Variants of an antibody Fv directed at a four helix bundle protein

The target was a four helix bundle protein from the Bacteroidota/Chlorobiota group: MAKYERFEDLPVWQHAIRIGVRIYGLVDSEKLAKDYRAKDQLVGSAISISNNIAEGFEYNRNRQFIRYLEIAKGSAGELRSQHFLLLSAGKIDEEIYQENYLDLVDFSSELKGFVKYLSEFEDRKKKGD

The starting Fv, with its heavy (HC) and light (LC) chains each numbered sequentially, was: VH: QVQLQESGPGLVKPSETLSLTCTVSGFSVKLRELHWVRQAPGKGLEWLGVIALNGNTNYNTPFTSRLTISVDTSKNQFSLKLSSVTAADTAVYYCARTRSSSFDHWGQGTLVTVSS VL: EIVLTQSPDFQSVTPKEKVTITCRASQSLLVSLHWYQQKPDQSPKLLIKHSTELLSGIPSRFSGSGSGTDFTLTINSLEAEDAATYYCQQYNNNRATFGQGTKLEIK

Structure prediction before any mutation:
Amino acid sequence: MAKYERFEDLPVWQHAIRIGVRIYGLVDSEKLAKDYRAKDQLVGSAISISNNIAEGFEYNRNRQFIRYLEIAKGSAGELRSQHFLLLSAGKIDEEIYQENYLDLVDFSSELKGFVKYLSEFEDRKKKGD
Amino acid sequence: QVQLQESGPGLVKPSETLSLTCTVSGFSVKLRELHWVRQAPGKGLEWLGVIALNGNTNYNTPFTSRLTISVDTSKNQFSLKLSSVTAADTAVYYCARTRSSSFDHWGQGTLVTVSS
Amino acid sequence: EIVLTQSPDFQSVTPKEKVTITCRASQSLLVSLHWYQQKPDQSPKLLIKHSTELLSGIPSRFSGSGSGTDFTLTINSLEAEDAATYYCQQYNNNRATFGQGTKLEIK
């Protein structure tokens, strides 16, 4: 991953930040504004996504970075699970659920593609050819 | 169902301000980054600018002095104003949104002709 | 600014042939490059996102490849309906750019 000097320039990190901003907007909704337990869970999962990408990047080793990208993908899955629970409990409406669900699925797919890219790069390094 | 639809005058006089509105349905304008893209006749796609979730804008460099993008959350709309137009601003104007860095939905486009 | 340069600008093609369009970025995009098809008098249509992910409803004869700075859109066994202009696009640091476009016409 010698092409990027800063995690702020990574597309996956920038996407994670956009997800986080959407979650901060969501938790200020009328249905969630005083549900502090739900807000803590949603915001915590959202923060975990971008933080794990940044932390993994800073170790400056692609195998370590891949591990942290998988943790970030897990946090995105956690956030998706929380959204279904909130929909089922009447805490968010269907439109918000569908839009955030699609965004989180797309993000998970983007992370999978990035992990594949890094894994293939590491495989070429091992071969040394 | 996500839809974006451009509206506004199809003819604008030189030196005046081109003003367009994008009416959005199927999502809230506050939940997505929203863009304007144009295409002069026979030419390629030209990105004009974006309004981000927090209301901040970023404009393509040639347009920074003439372009304003704004949002009206009460009407679920966002708009473009391009001042001091010339014939070079004749184009089809599209509104579009991004999801995961790609433009997943586009308006149908509206032709704006700059002519006396 | 990230510049995207497509090749070729124009190609006259025969049905059922394999067609390859390239997009070169002025700096690495990793996998974050997207492809669009635009037919005359229509809005652009997203075909492929993140270099290789074919959108639902897009024919399997379309495929994408590449990473870093070099990306390729491939049409295996061209159909007449594929005559269109194709664009690559990136979005980074709240700025988008498009390649200049590649126009395919049927011979």

Every structure and effect on binding reported here was computed, not measured.

With HC F27R and E33Q in CDR-H1 and HC S100H in CDR-H3, the predicted hold on the target loosened greatly. The backbone of HC F27 had hydrogen-bonded to target E95, HC E33 had grazed target R18, and HC S100 had bonded to target H15 while resting against D106. The mutant could not be placed reliably, leaving the cause unresolved, and the starting Fv remained the working design.

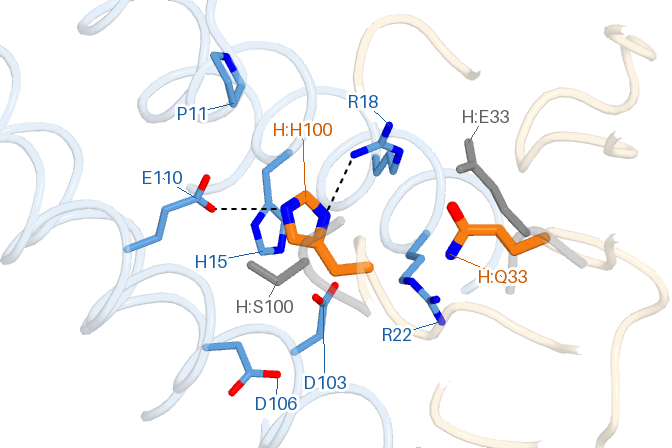
HC S100H and E33Q near target H15, R18 and D106, with old side chains gray, new ones orange and target residues blue. Only one of the repeated predictions is pictured each time, with dashes for its possible hydrogen bonds; the text counts only contacts that most of the models share.

With LC N92Q in CDR-L3, the target was predicted to be engaged about as well as before. The longer amide traded a hydrogen bond to target Q14 for one to Y4 and leaned on P11, while LC H50 gained a bond to target D106. The exchange apparently balanced out, and the swap was not kept.

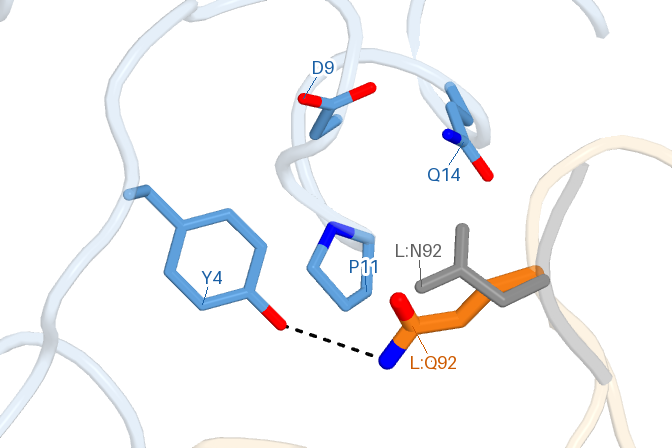
LC N92Q with target Y4, P11 and Q14.

Combining HC F27Y, HC S100K and LC S28E in CDR-L1 sharply reduced computed affinity. HC F27 and LC S28 had made backbone hydrogen bonds to target E95 and Y4, which other side chains could in principle preserve. Lysine may have been too long for the site beside target H15, but no dependable complex emerged to confirm this. The mutant was discarded.

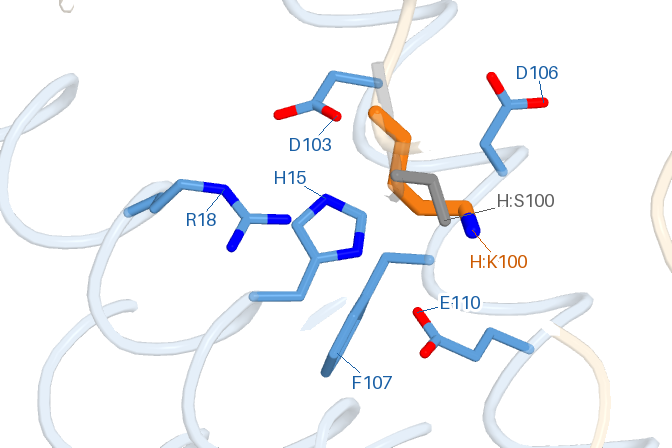
HC S100K with target H15, D103 and D106.

The mutant joining HC L31I and E33D in CDR-H1 to LC V31A in CDR-L1 merited a look because it severely impaired predicted binding. HC L31 had bonded through its backbone to target R22, HC E33 had brushed target R18, and LC V31 had just reached target G113, F114 and Y117. Shortening two marginal contacts may have broken them, although the new binding geometry was uncertain. None of the swaps was retained.

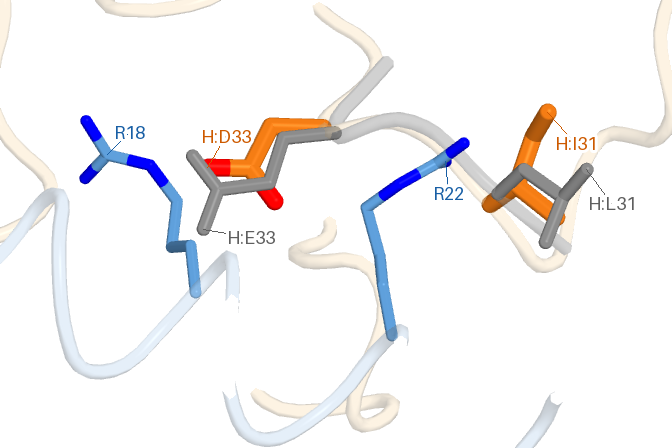
HC L31I and E33D with target R18 and R22.

HC R32A in CDR-H1, HC L53E in CDR-H2 and LC L30F in CDR-L1 together seemed favorable to modelled binding. Alanine gave up salt bridges to target E99 and D103 but removed a positive charge from beside target R22. The new glutamate paired with that arginine, replacing leucine's contact with target V21. Phenylalanine kept target Y4, F114 and Y117 and exchanged M1 for L10 and P11. HC E33 also gained a salt bridge to target R18. Better charge matching around R22 plausibly helped, though no swap was isolated, and all three entered the working design.

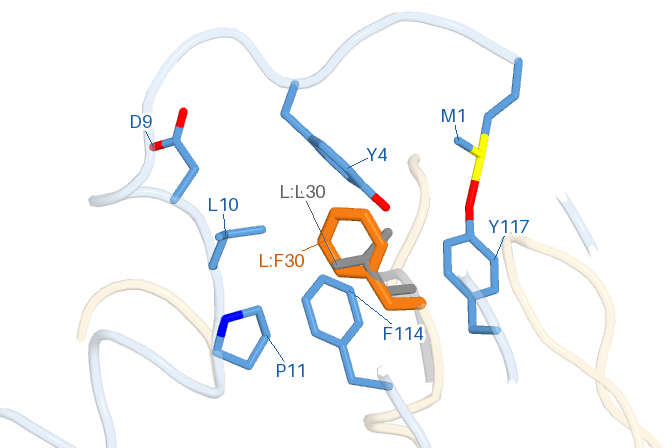
LC L30F among target Y4, L10, P11, F114 and Y117.

With HC S100R alone, the computed grip on the target became far weaker. The serine had been hydrogen-bonding to target H15, D106 and E110, and the arginine mutant had no trustworthy placement. Since the neighboring acids should welcome a positive charge, bulk or loss of the hydroxyl was the likelier problem. Serine stayed.

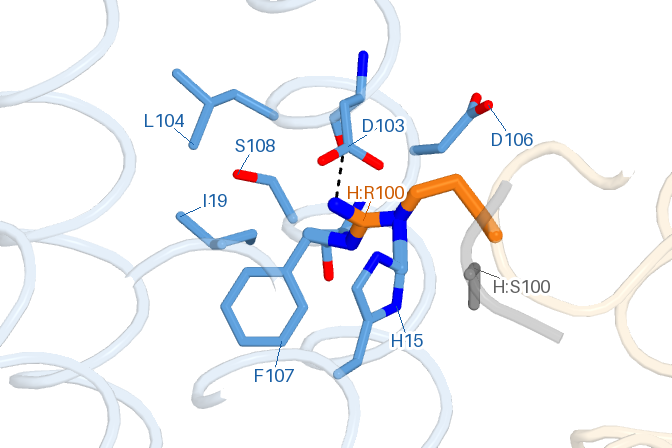
HC S100R with target H15, D103, D106 and F107.

With LC E53N in CDR-L2, the modelled target was engaged better than by the working design. Asparagine preserved the hydrogen bond to target S109 without setting a negative charge beside D106, and LC N93 gained a bond to target D9. Relief of repulsion probably outweighed the loss of some CDR-H3 contacts with target H15, L102 and E110. The swap was carried forward.

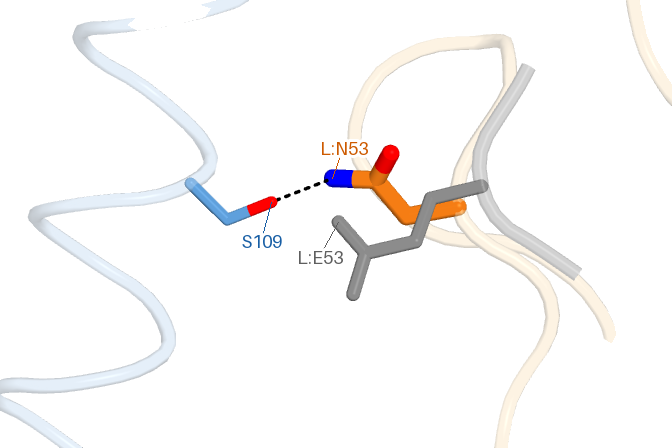
LC E53N with target S109.

In this background, LC N92Q was predicted to be an affinity-reducing change. Glutamine again left target Q14 for Y4 and P11, but now the neighboring LC N93 lost its bond to target D9. That extra cost may explain why a previously neutral swap did harm, and asparagine was kept.

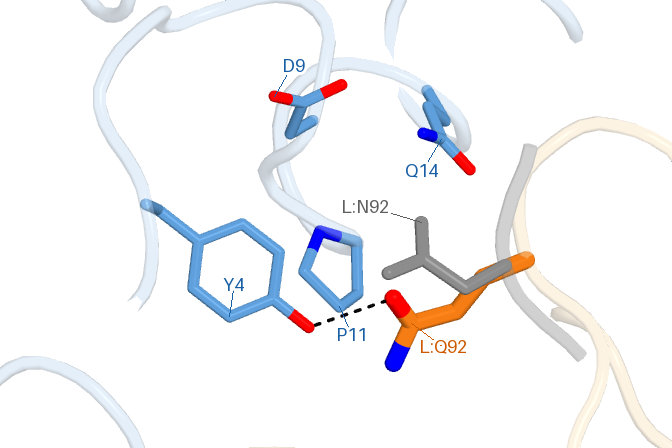
LC N92Q with target Y4, D9, P11 and Q14.

The combination of HC E53L, LC V31I and LC N53E deserved attention because it improved predicted binding. Isoleucine extended valine's contact with target G113 to the rings of F114 and Y117. The restored leucine lay against target R18 and V21, where glutamate had by then packed only against V21. LC E53 brought back the like charge near target D106, yet CDR-H3 recovered contacts with target L102 and E110. Added nonpolar packing may have paid for the repulsion, and this mutant became the working design.

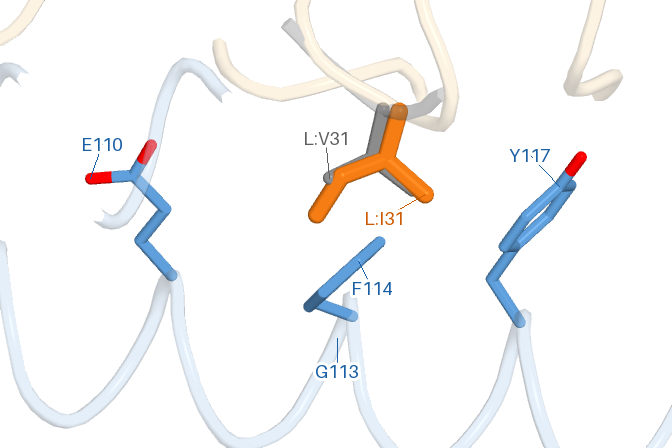
LC V31I with target G113, F114 and Y117.

HC L53E, LC I31V and LC S32N in CDR-L1 appeared strongly unfavorable to computed binding. Glutamate formed a salt bridge with target R22, and asparagine added a hydrogen bond to target E110 while keeping serine's contact with P11. However, leucine's packing against target R18 and V21 was lost, as was isoleucine's against F114 and Y117. The new polar contacts evidently did not compensate, and the mutant was dropped.

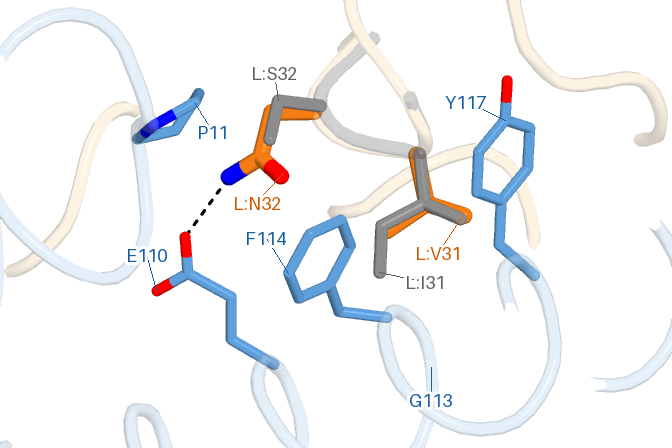
LC I31V and S32N with target P11, E110, F114 and Y117.

With LC I31F and the CDR-L2 swaps LC E53T and L55V, the predicted hold slackened markedly. Phenylalanine met target G113 and Y117 but missed F114, suggesting that shape mattered more than size. Threonine lost the bond to target S109, and HC S100 lost its bond to target E110. Neither residue at LC 55 made lasting contact. The working design stood.

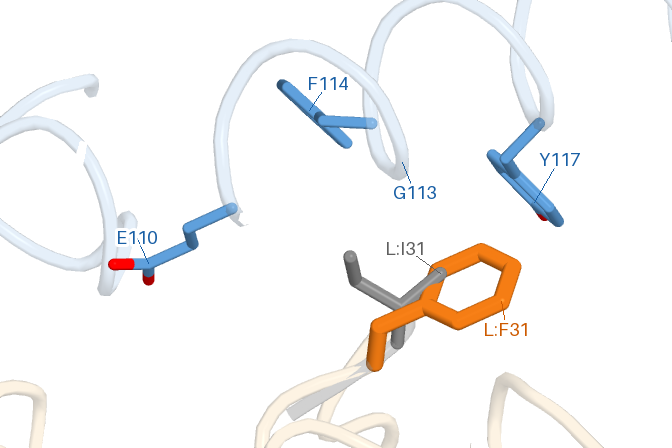
LC I31F with target G113, F114 and Y117.

With LC F30L in place, modelled engagement roughly matched that of the working design. Leucine reached target M1 instead of L10 and P11, but both side chains covered Y4, F114 and Y117, which presumably mattered most. Phenylalanine was left in place.

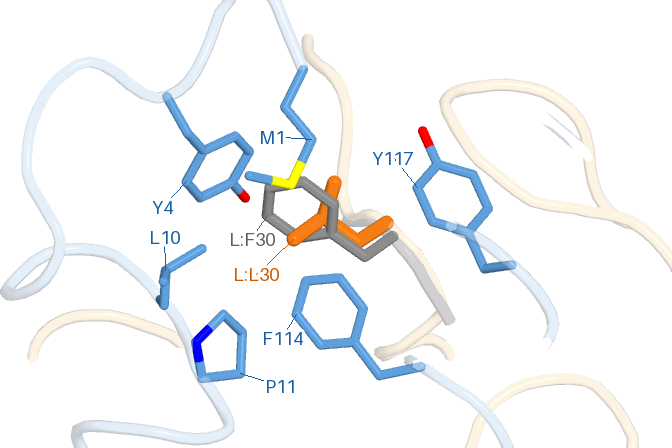
LC F30L with target M1, Y4, F114 and Y117.

The mutant carrying LC I31V, LC T52S in CDR-L2 and LC N93G in CDR-L3 was about neutral for computed affinity. Valine withdrew from target F114 and Y117, and LC 52 stayed clear of the target. Glycine lost the side-chain bonds to target D9 and Q14 but kept the backbone bond to Q14. The contacts did not explain why these losses cost so little. The swaps were not adopted.

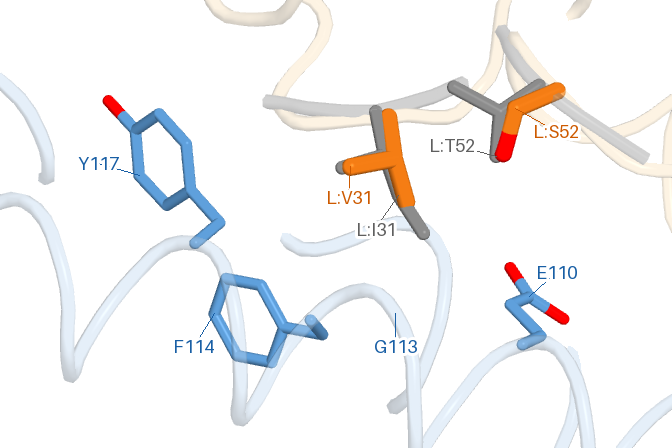
LC I31V and T52S with target G113, F114 and Y117.

The set of HC A32M, LC F30L and LC E53N was worth examining because it strengthened predicted binding. Methionine skimmed target R22, as alanine had, and also E99. Leucine again reached target M1, and asparagine removed the charge near D106 while only brushing S109 and E110. Elsewhere, HC E33 paired with target R18, the HC R99 backbone bonded to target R22, and LC Q27 met target K3, although bonds to target D9 and E110 were lost. Earlier single swaps suggested that LC E53N contributed more than F30L, while methionine's share was unknown. All three were kept.

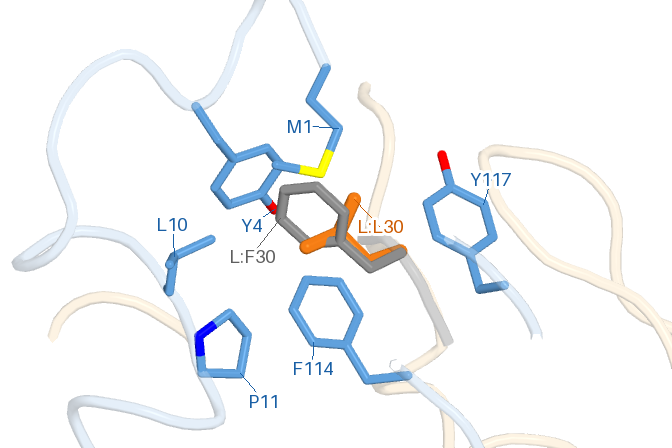
LC F30L among target M1, Y4, L10, P11, F114 and Y117.

HC G26Y in CDR-H1, HC L53E and LC L30F together seemed unfavorable to modelled binding. Tyrosine, like glycine, only grazed target E95, although HC F27 gained packing nearby, and LC F30 regained target L10 and P11. Glutamate exchanged leucine's packing against target R18 and V21 for a salt bridge to R22, and HC R99 lost its backbone bond to that arginine. Disturbance around R22 was one possible cause, and the mutant was set aside.

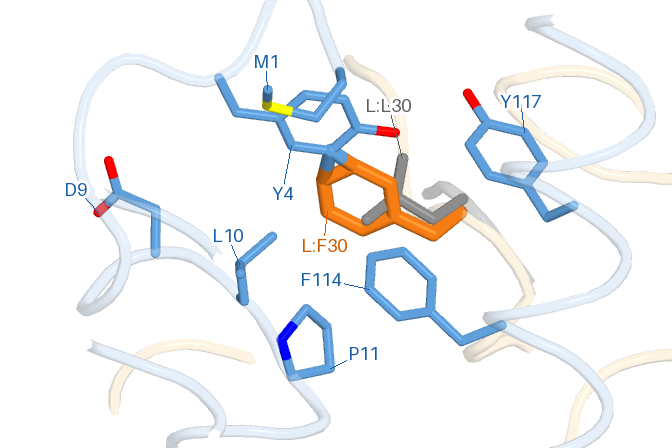
LC L30F with target Y4, L10, P11 and F114.

With LC S32R, the expected hold on the target weakened drastically. Serine had sat against target P11, and no reliable complex was obtained with arginine, which probably lacked room there. Serine was retained.

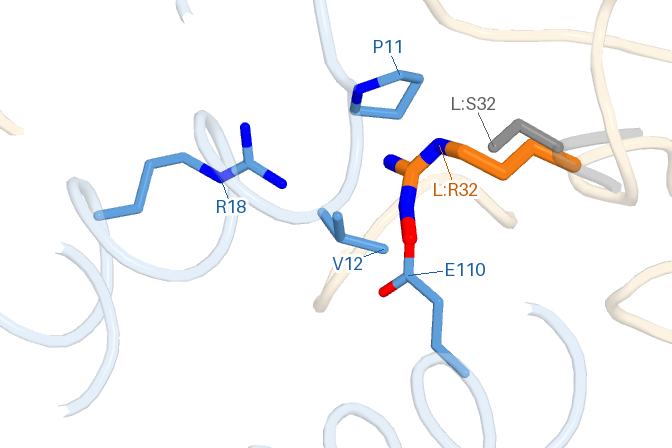
LC S32R with target P11, V12, R18 and E110.

With HC R99K in CDR-H3, LC S28R and LC N53E, the target was predicted to be engaged far less well than by the working design. HC R99 had formed a salt bridge to target E99, lain against D103 and bonded through its backbone to R22, while LC S28 had bonded to target Y4. Lysine may have been a poor substitute for the broad guanidinium group, and glutamate may have revived repulsion from target D106, but the structure was too uncertain to tell. The swaps were rejected.

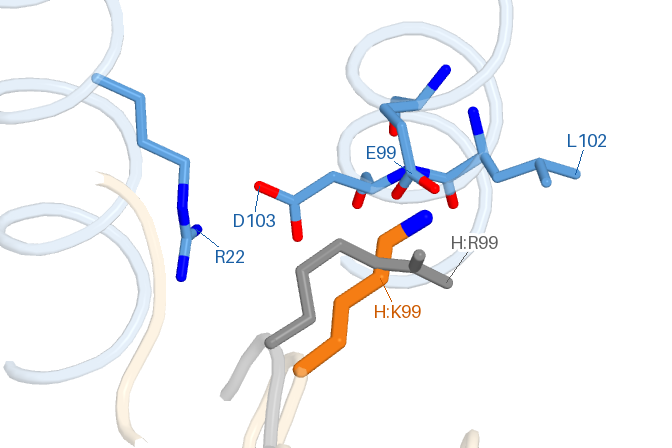
HC R99K, overlaid on the working design's pose, with target R22, E99, L102 and D103.

The best design differed from the start by HC R32M, LC V31I and LC E53N, and ranked far above it in predicted binding, with a confidently modelled interface: VH: QVQLQESGPGLVKPSETLSLTCTVSGFSVKLMELHWVRQAPGKGLEWLGVIALNGNTNYNTPFTSRLTISVDTSKNQFSLKLSSVTAADTAVYYCARTRSSSFDHWGQGTLVTVSS VL: EIVLTQSPDFQSVTPKEKVTITCRASQSLLISLHWYQQKPDQSPKLLIKHSTNLLSGIPSRFSGSGSGTDFTLTINSLEAEDAATYYCQQYNNNRATFGQGTKLEIK

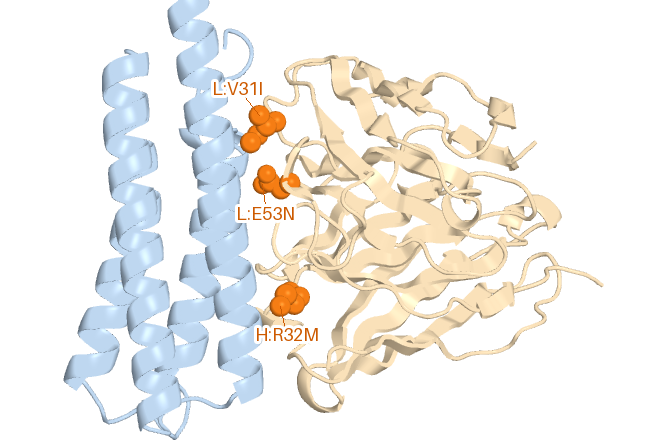
The final complex, with the target pale blue, the binder pale orange and side chains differing from the start as orange spheres.

Overall, the predictions favored nonpolar CDR-L1 side chains against target Y4, F114 and Y117, with leucine or phenylalanine at LC 30 and, less certainly, isoleucine at LC 31. They favored small serines at HC 100 and LC 32, against target H15 and P11, and neutral asparagine at LC 53, near target D106. Salt bridges joined HC E33 to target R18, HC R97 and R99 to target E99, and framework residue LC K49 to target D106. Leucine at HC 53 and an uncharged residue at HC 32 suited the region around target V21 and R22, though only combined swaps supported this. The predictions argued most clearly against arginine at HC 100 or LC 32, and every mutant that enlarged either serine fared much worse. They also discouraged lengthening LC N92 and cautioned against assuming that a new salt bridge would repay lost packing.